# Mutating a minibinder against a Xenopus interleukin

The binder covered a patch of an interleukin from Xenopus tropicalis where a helix, bearing glutamates among leucines and an isoleucine, ran beside a long loop containing tyrosines. The 85-residue minibinder met this surface mainly with three strands and nearby loops. All structures and outcomes here were computed, and none was confirmed by experiment.

Target sequence: MGQLLKLPYFWIQMIYLLLAYNYTVLQMVTTSEAVRVKAILDNINHIKKIFVEFNHANYEPSSLTLYTAQENDIRDACYNVILHCYFLEMRTVVEELTILKAEDTGELKLLHLLENLNISPTVTQWGDCKRCEEFQEKDLPVFIEAFIEFIQMKYSDGP

Starting binder: MTFGRFEVEAEISDDGETATAYVYDKRTGQWVEAEVDRGDEIEFEFDDDDPENWARVRLRFRPPGRLLVVVYSPDGPIIFRFRKR

Computed backbone of the complex, before any changes:
Amino acid sequence: MGQLLKLPYFWIQMIYLLLAYNYTVLQMVTTSEAVRVKAILDNINHIKKIFVEFNHANYEPSSLTLYTAQENDIRDACYNVILHCYFLEMRTVVEELTILKAEDTGELKLLHLLENLNISPTVTQWGDCKRCEEFQEKDLPVFIEAFIEFIQMKYSDGP
Amino acid sequence: MTFGRFEVEAEISDDGETATAYVYDKRTGQWVEAEVDRGDEIEFEFDDDDPENWARVRLRFRPPGRLLVVVYSPDGPIIFRFRKR
């Protein structure tokens, strides 16, 4: 009847809340890859729209250029390295937009989504892959289209 | 590089581990030299008697090998970008 101690009941509730939190985080990790990829692509396109609005009025003193993998740089062994490079460059884009706008209009959501895919490469994983700085520099529209194509190519081999 | 009120120059070391920025405020004639390590961020202000002449500078040196120099003023932020070349 009233055999449960108040402290044990409180701790059981706290454990439940912690497990529910961890379960929610796990669900984000185990969310269908296709759903995550679609969310990433939607948010990249959102960034593209914001950039168009700001490019003509706000980019000084030099044009932003971003390290962009060319078609011959993209090999299966280098996909994770290239994804890491794209994440680092998108982080720069989002940070600059946040500075220029003084507020976030959804840009940080993209970094969250990409961080779930981003794995900092080990020395072995780099292998003979190009370092990020060795890719050609492209303006943001070209970079964005290349990134979209890379995501589509990387994840086109669904189950 | 020059944009309006400010003139900014920067160097990234040969080994890519440090960057130095030189920020000149053309309105007050003040300048500051500041060094930042790769992966770090620093921020400083220009000292001036006139409160309307405030300026704040943020140096952000992050992979891949890019130095951002952000200058805040009453006219809003300005971003200067530098790479090792």

Each round mutated the binder's parent sequence, the best design up to that point, and was compared with it.

## Round 1

Phe3→His with Asp48→Thr was predicted to leave binding about unchanged, so the parent stayed. In the binder's first strand, Phe3 had grazed target Glu60, whereas histidine rested on target Asn58. Loop position 48 made no lasting contact with either side chain.

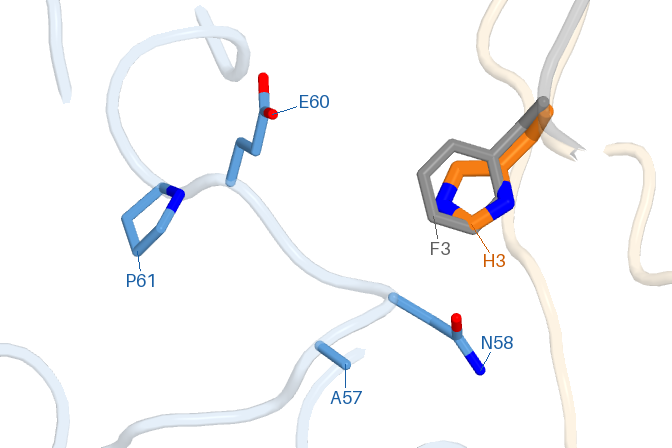
Phe3→His near target Asn58 and Glu60, with the old side chain in gray, the new one in orange and target residues in blue. These views use one predicted model apiece and draw its polar contacts as dashes; the text counts only contacts that most of the models share.

## Round 2

Arg81→Thr was predicted to impair binding and was dropped. From strand 8, the arginine had lain against target Tyr59 and Leu64 and formed a salt bridge with target Glu96. The variant could not be placed reliably, possibly because threonine lacks both the reach and the charge for that role.

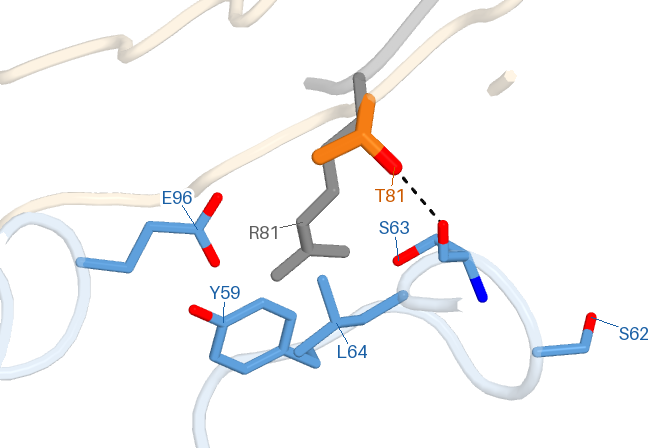
Arg81→Thr with target Tyr59, Leu64 and Glu96.

## Round 3

Leu68→Arg was expected to enhance affinity, and the variant became the parent. On strand 7, leucine had simply rested against target Glu96. Arginine kept that contact, reached target Ile99 and formed salt bridges with target Glu95 and Glu96. A long, positively charged side chain probably suited this acidic helix face better than a purely hydrophobic one.

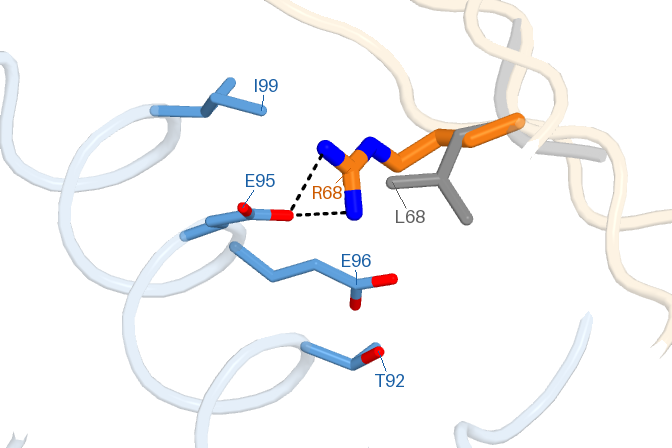
Leu68→Arg with target Glu95, Glu96 and Ile99.

## Round 4

Together, Arg62→Met and Arg68→Val were expected to hurt binding, and neither was kept. Arg62, on strand 6, had paired with target Glu95, while methionine found no steady partner. Valine only brushed target Glu96, giving up the salt bridges of Arg68. Removing positive charge from the acidic helix was a plausible cause, though the two effects could not be separated.

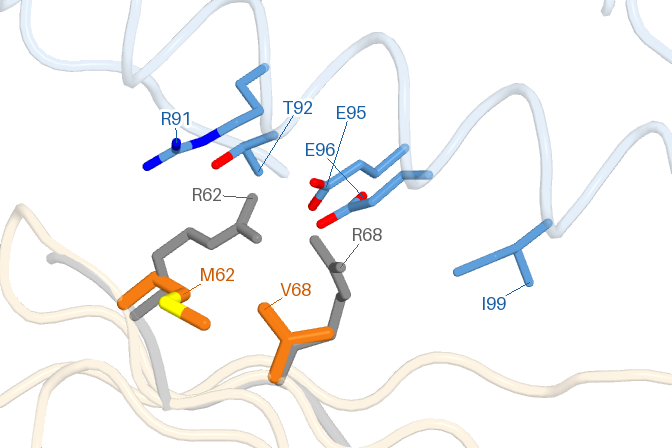
Arg62→Met and Arg68→Val with target Arg91, Glu95 and Glu96.

## Round 5

Gly65→Asn with Arg81→Met was predicted to impair binding severely and was discarded. Asparagine still hydrogen-bonded to target Glu133, as the glycine backbone had. Methionine lay against target Ser63 and Glu96 but could not reproduce the parent arginine's salt bridges to target Glu60 and Glu96, or its hydrogen bond to the backbone of target Ser62. That loss echoed round 2, although Asn65 may have contributed.

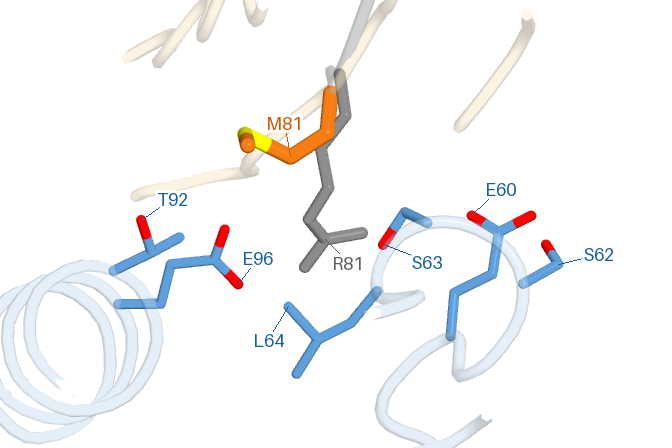
Arg81→Met with target Glu60, Ser62, Ser63 and Glu96.

## Round 6

Arg62→Glu was expected to reduce affinity, leaving the parent in place. The arginine had sat close to the like-charged target Arg91 while pairing with target Glu95. Glutamate gained no salt bridge to Arg91 and instead lay near Glu95, so an attraction had probably become a repulsion.

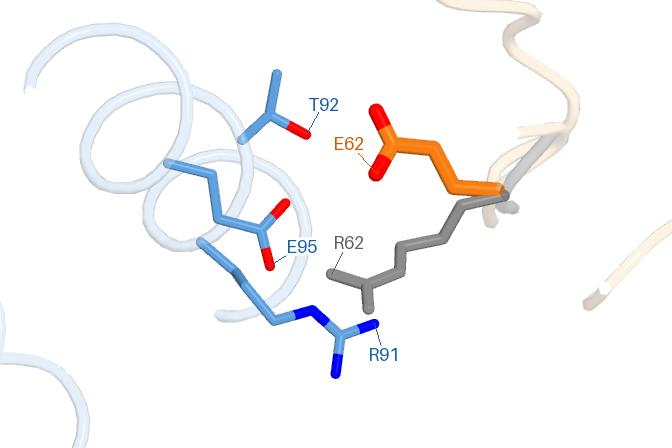
Arg62→Glu with target Arg91 and Glu95.

## Round 7

The pair Arg66→Glu and Arg68→Ser was predicted to impair binding and was set aside. Arg66, on strand 7, had formed a salt bridge with target Glu89 and hydrogen bonds to target Thr92 and the backbone of target Thr65. Glutamate there put negative charge near target Glu89 and Glu96, while serine hardly reached Glu96 and lost the salt bridges of Arg68. Either change could have been costly on so acidic a surface.

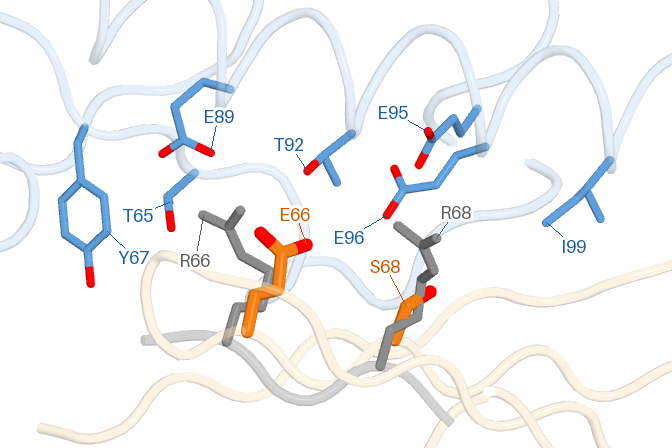
Arg66→Glu and Arg68→Ser with target Thr65, Glu89, Glu95 and Glu96.

## Round 8

Pro77→Lys was expected to reduce affinity sharply and was not retained. The proline, on strand 8, had nestled against target Ile99 and Leu100. No dependable bound arrangement emerged with lysine. A flexible, charged side chain may have been a poor substitute for a compact nonpolar ring on that hydrophobic patch.

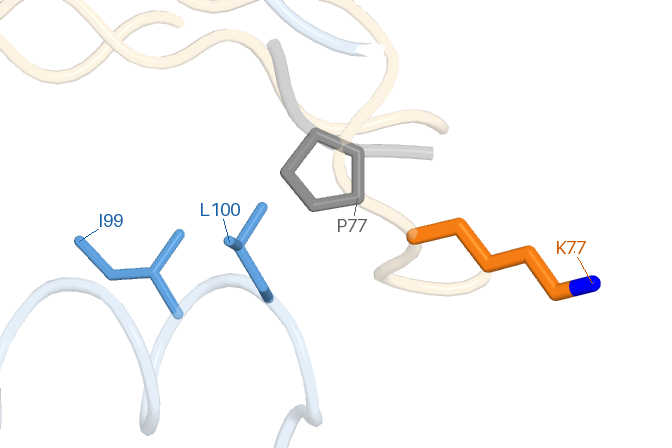
Pro77→Lys, laid onto the parent's pose, with target Ile99 and Leu100.

## Round 9

Phe3→Leu with Arg62→Asn was expected to hurt binding, so the parent stood. Phe3 had by now settled along the target loop from Asn58 to Pro61, a contact leucine did not hold. Asparagine exchanged the salt bridge to target Glu95 for contact with target Leu88. The whole binder also shifted, which made either mutation's share hard to judge.

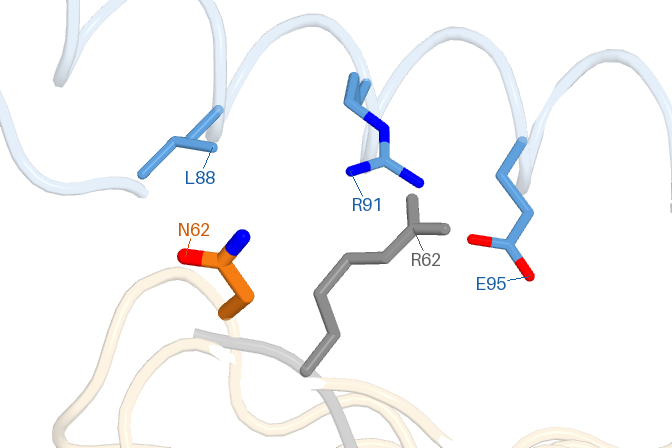
Arg62→Asn with target Leu88, Arg91 and Glu95.

## Round 10

Arg62→Gln with Pro64→Thr was predicted to improve binding, and both were carried forward. Glutamine gave up the salt bridge to target Glu95 but hydrogen-bonded to target Thr92 and removed a positive charge beside target Arg91. In the adjoining binder loop, threonine kept proline's contacts with target Tyr67 and Leu88, lost those with target Cys132 and Glu133, and added a backbone hydrogen bond to Tyr67. Binder Arg66 also gained a salt bridge to target Glu137. The new polar contacts may have outweighed the losses, but neither mutation was tested alone.

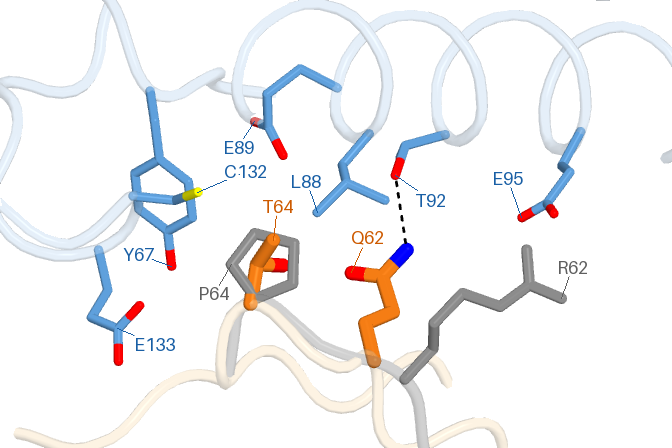
Arg62→Gln and Pro64→Thr with target Tyr67, Leu88, Thr92 and Glu95.

## Round 11

Ile79→Glu with Arg81→Gln was predicted to impair binding greatly and was rejected. Ile79, on strand 8, had leaned on target Glu96, Ile99 and Leu100, its backbone hydrogen-bonded to that of target Tyr59. The variant's placement was uncertain. It likely suffered from bringing an acid to a partly hydrophobic, partly acidic site while also removing the charge of Arg81.

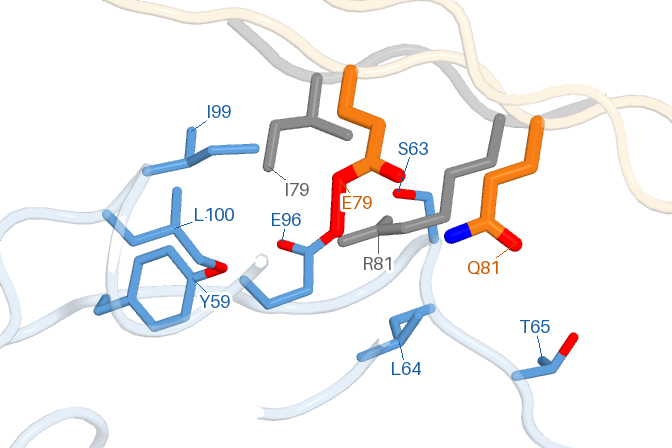
Ile79→Glu and Arg81→Gln with target Tyr59, Glu96, Ile99 and Leu100.

## Round 12

Combining Phe3→Ile and Arg81→Asn was expected to reduce affinity substantially, and the parent was kept. Of the target loop that Phe3 had covered, isoleucine touched only Glu60. Asparagine still met target Leu64 and hydrogen-bonded to target Glu96, but the arginine's salt bridges were gone. A neutral hydrogen bond seemed an inadequate replacement, though the lost aromatic ring may also have mattered.

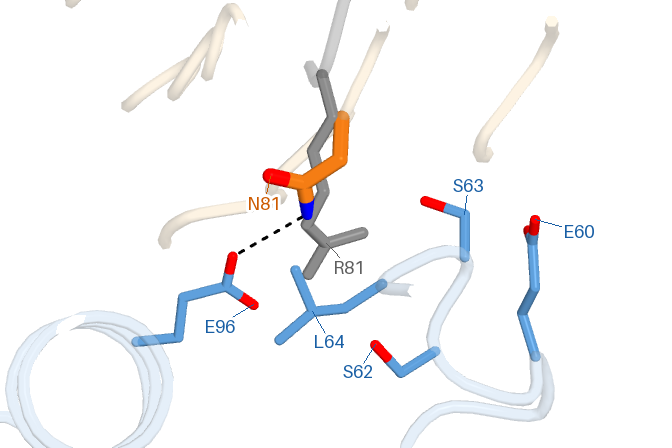
Arg81→Asn with target Glu60, Leu64 and Glu96.

## Round 13

Ile78→Tyr was expected to hurt binding and went no further. The isoleucine, on strand 8, had only skimmed target Tyr59 and Pro61, and tyrosine made no persistent contact. Binder Met1 and Phe3 also lost contacts with that target loop, suggesting an indirect effect that the contacts at position 78 did not explain.

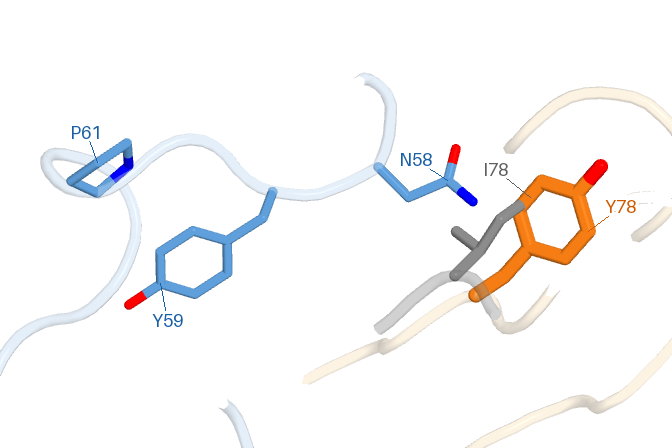
Ile78→Tyr with target Asn58, Tyr59 and Pro61.

## Round 14

Ile79→Trp was predicted to impair binding markedly and was abandoned. Tryptophan still touched target Ile99 and Leu100, lay against target Tyr59 and hydrogen-bonded to target Glu96. However, the backbone-to-backbone bond with Tyr59 disappeared, and binder Met1 and Phe3 lost contacts with the same loop. The bulky ring may have prevented strand and loop from fitting closely.

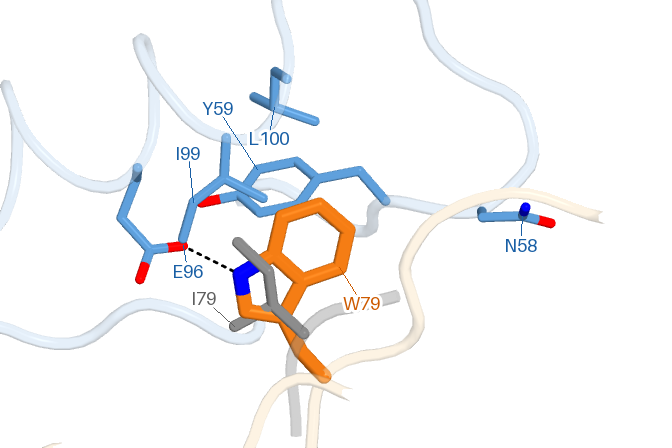
Ile79→Trp with target Tyr59, Glu96, Ile99 and Leu100.

## Round 15

Pro77→Tyr with Ile79→Leu was expected to hurt binding badly, so neither was adopted. Both parent residues had rested on target Ile99 and Leu100, with Pro77 also against target Tyr59. The variant gave no trustworthy complex to inspect. Since both replacements were largely hydrophobic, shape or backbone preference probably mattered at one or both positions.

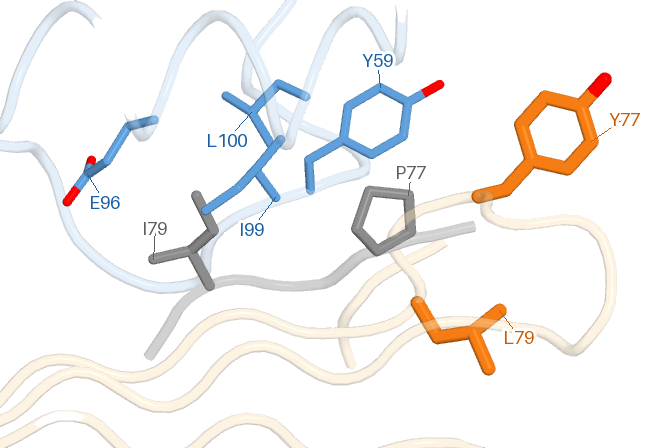
Pro77→Tyr and Ile79→Leu, laid onto the parent's pose, with target Tyr59, Ile99 and Leu100.

## Round 16

Arg66→Ser with Pro77→Glu was expected to reduce affinity steeply and was discarded. The binder's position could not be determined with confidence. Serine lacked the length and charge with which Arg66 had bridged target Glu89 and Glu137, and glutamate replaced proline's nonpolar contact with target Ile99 and Leu100 by a charged group. Either change might have sufficed.

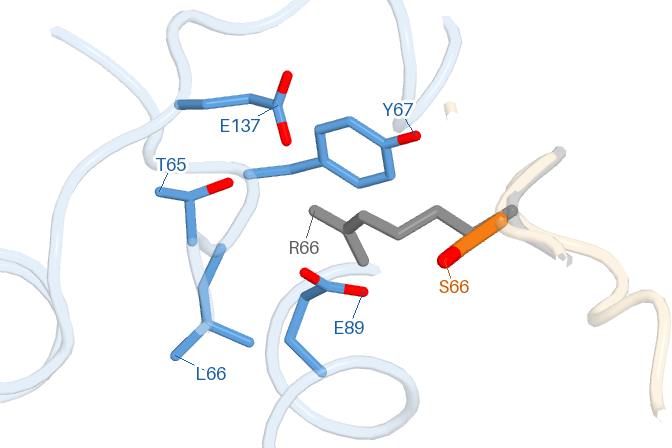
Arg66→Ser, laid onto the parent's pose, with target Tyr67, Glu89 and Glu137.

## Round 17

Phe44→His with Arg83→Lys was expected to help binding, and this variant became the parent. Position 44, on strand 5, had no steady target contact before or after. Near the binder's C-terminus, lysine preserved the arginine's salt bridge to target Glu137, while binder Thr64 lost its backbone hydrogen bond to target Tyr67. These contacts did not explain the gain.

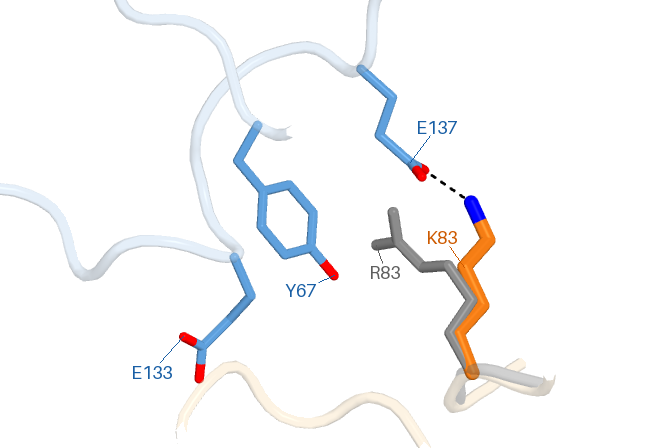
Arg83→Lys with target Tyr67, Glu133 and Glu137.

## Round 18

Arg66→Ile with Ile78→Val was predicted to impair binding severely and was not kept. Isoleucine at 66 still touched target Tyr67 but lost the salt bridges to target Glu89 and Glu137 and the hydrogen bond to the backbone of target Thr65. Valine lost the slight contact of Ile78, and binder Met1 and Phe3 loosened from the target loop as in round 13. Both mutations may therefore have contributed.

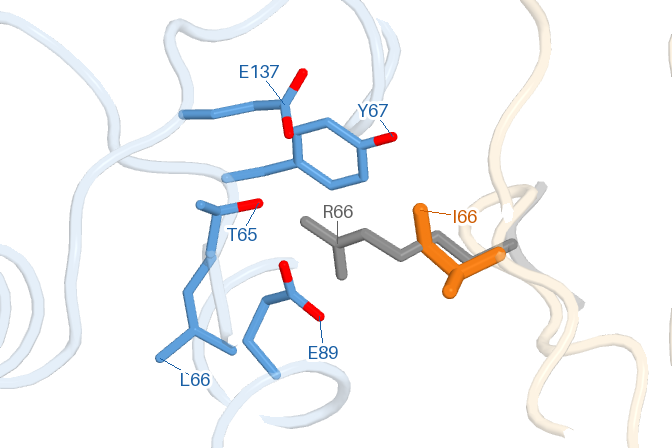
Arg66→Ile with target Thr65, Tyr67, Glu89 and Glu137.

## The resulting design

The best design came from round 17 and carried Phe44→His, Arg62→Gln, Pro64→Thr, Leu68→Arg and Arg83→Lys. It had a confidently modelled interface and was predicted to bind far better than the starting binder.

Final binder: MTFGRFEVEAEISDDGETATAYVYDKRTGQWVEAEVDRGDEIEHEFDDDDPENWARVRLRFQPTGRLRVVVYSPDGPIIFRFKKR

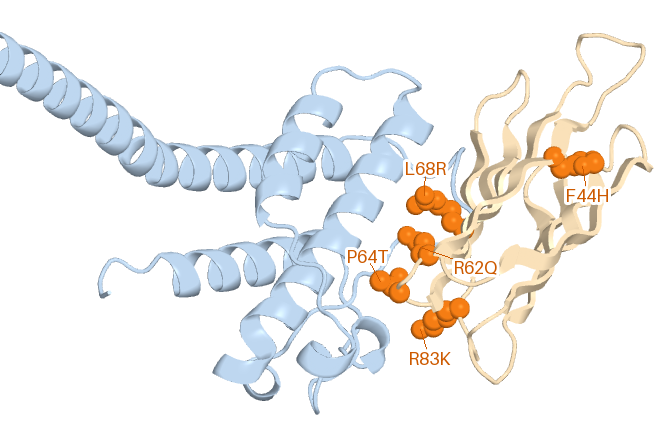
The whole final complex, with the target in pale blue, the binder in pale orange and side chains that differ from the start as orange spheres.

## What this target wants from a binder

The predictions favored long, positively charged side chains facing the target's glutamates. Binder Arg68 paired with target Glu95 and Glu96, Arg81 with target Glu60 and Glu96, and Arg66 with target Glu89 and Glu137. Single mutations supported the roles of Arg68 and Arg81, whereas Arg66 was only ever changed alongside another residue. At binder position 83, either lysine or arginine reached Glu137.

On the hydrophobic patch formed by target Ile99 and Leu100, the predictions favored binder Pro77 and Ile79, with the latter's backbone bonded to target Tyr59. Binder Ile78 appeared worth keeping despite its slight contact. An aromatic residue at binder position 3 seemed to suit the target loop, though the evidence came from paired mutations. Binder Gln62 and Thr64 were favored as a pair near target Thr92, Tyr67 and Leu88.

The predictions argued against acids facing the glutamate-bearing helix, against short or uncharged replacements for arginines 66, 68 and 81, and against charge or extra bulk at binder positions 77 and 79.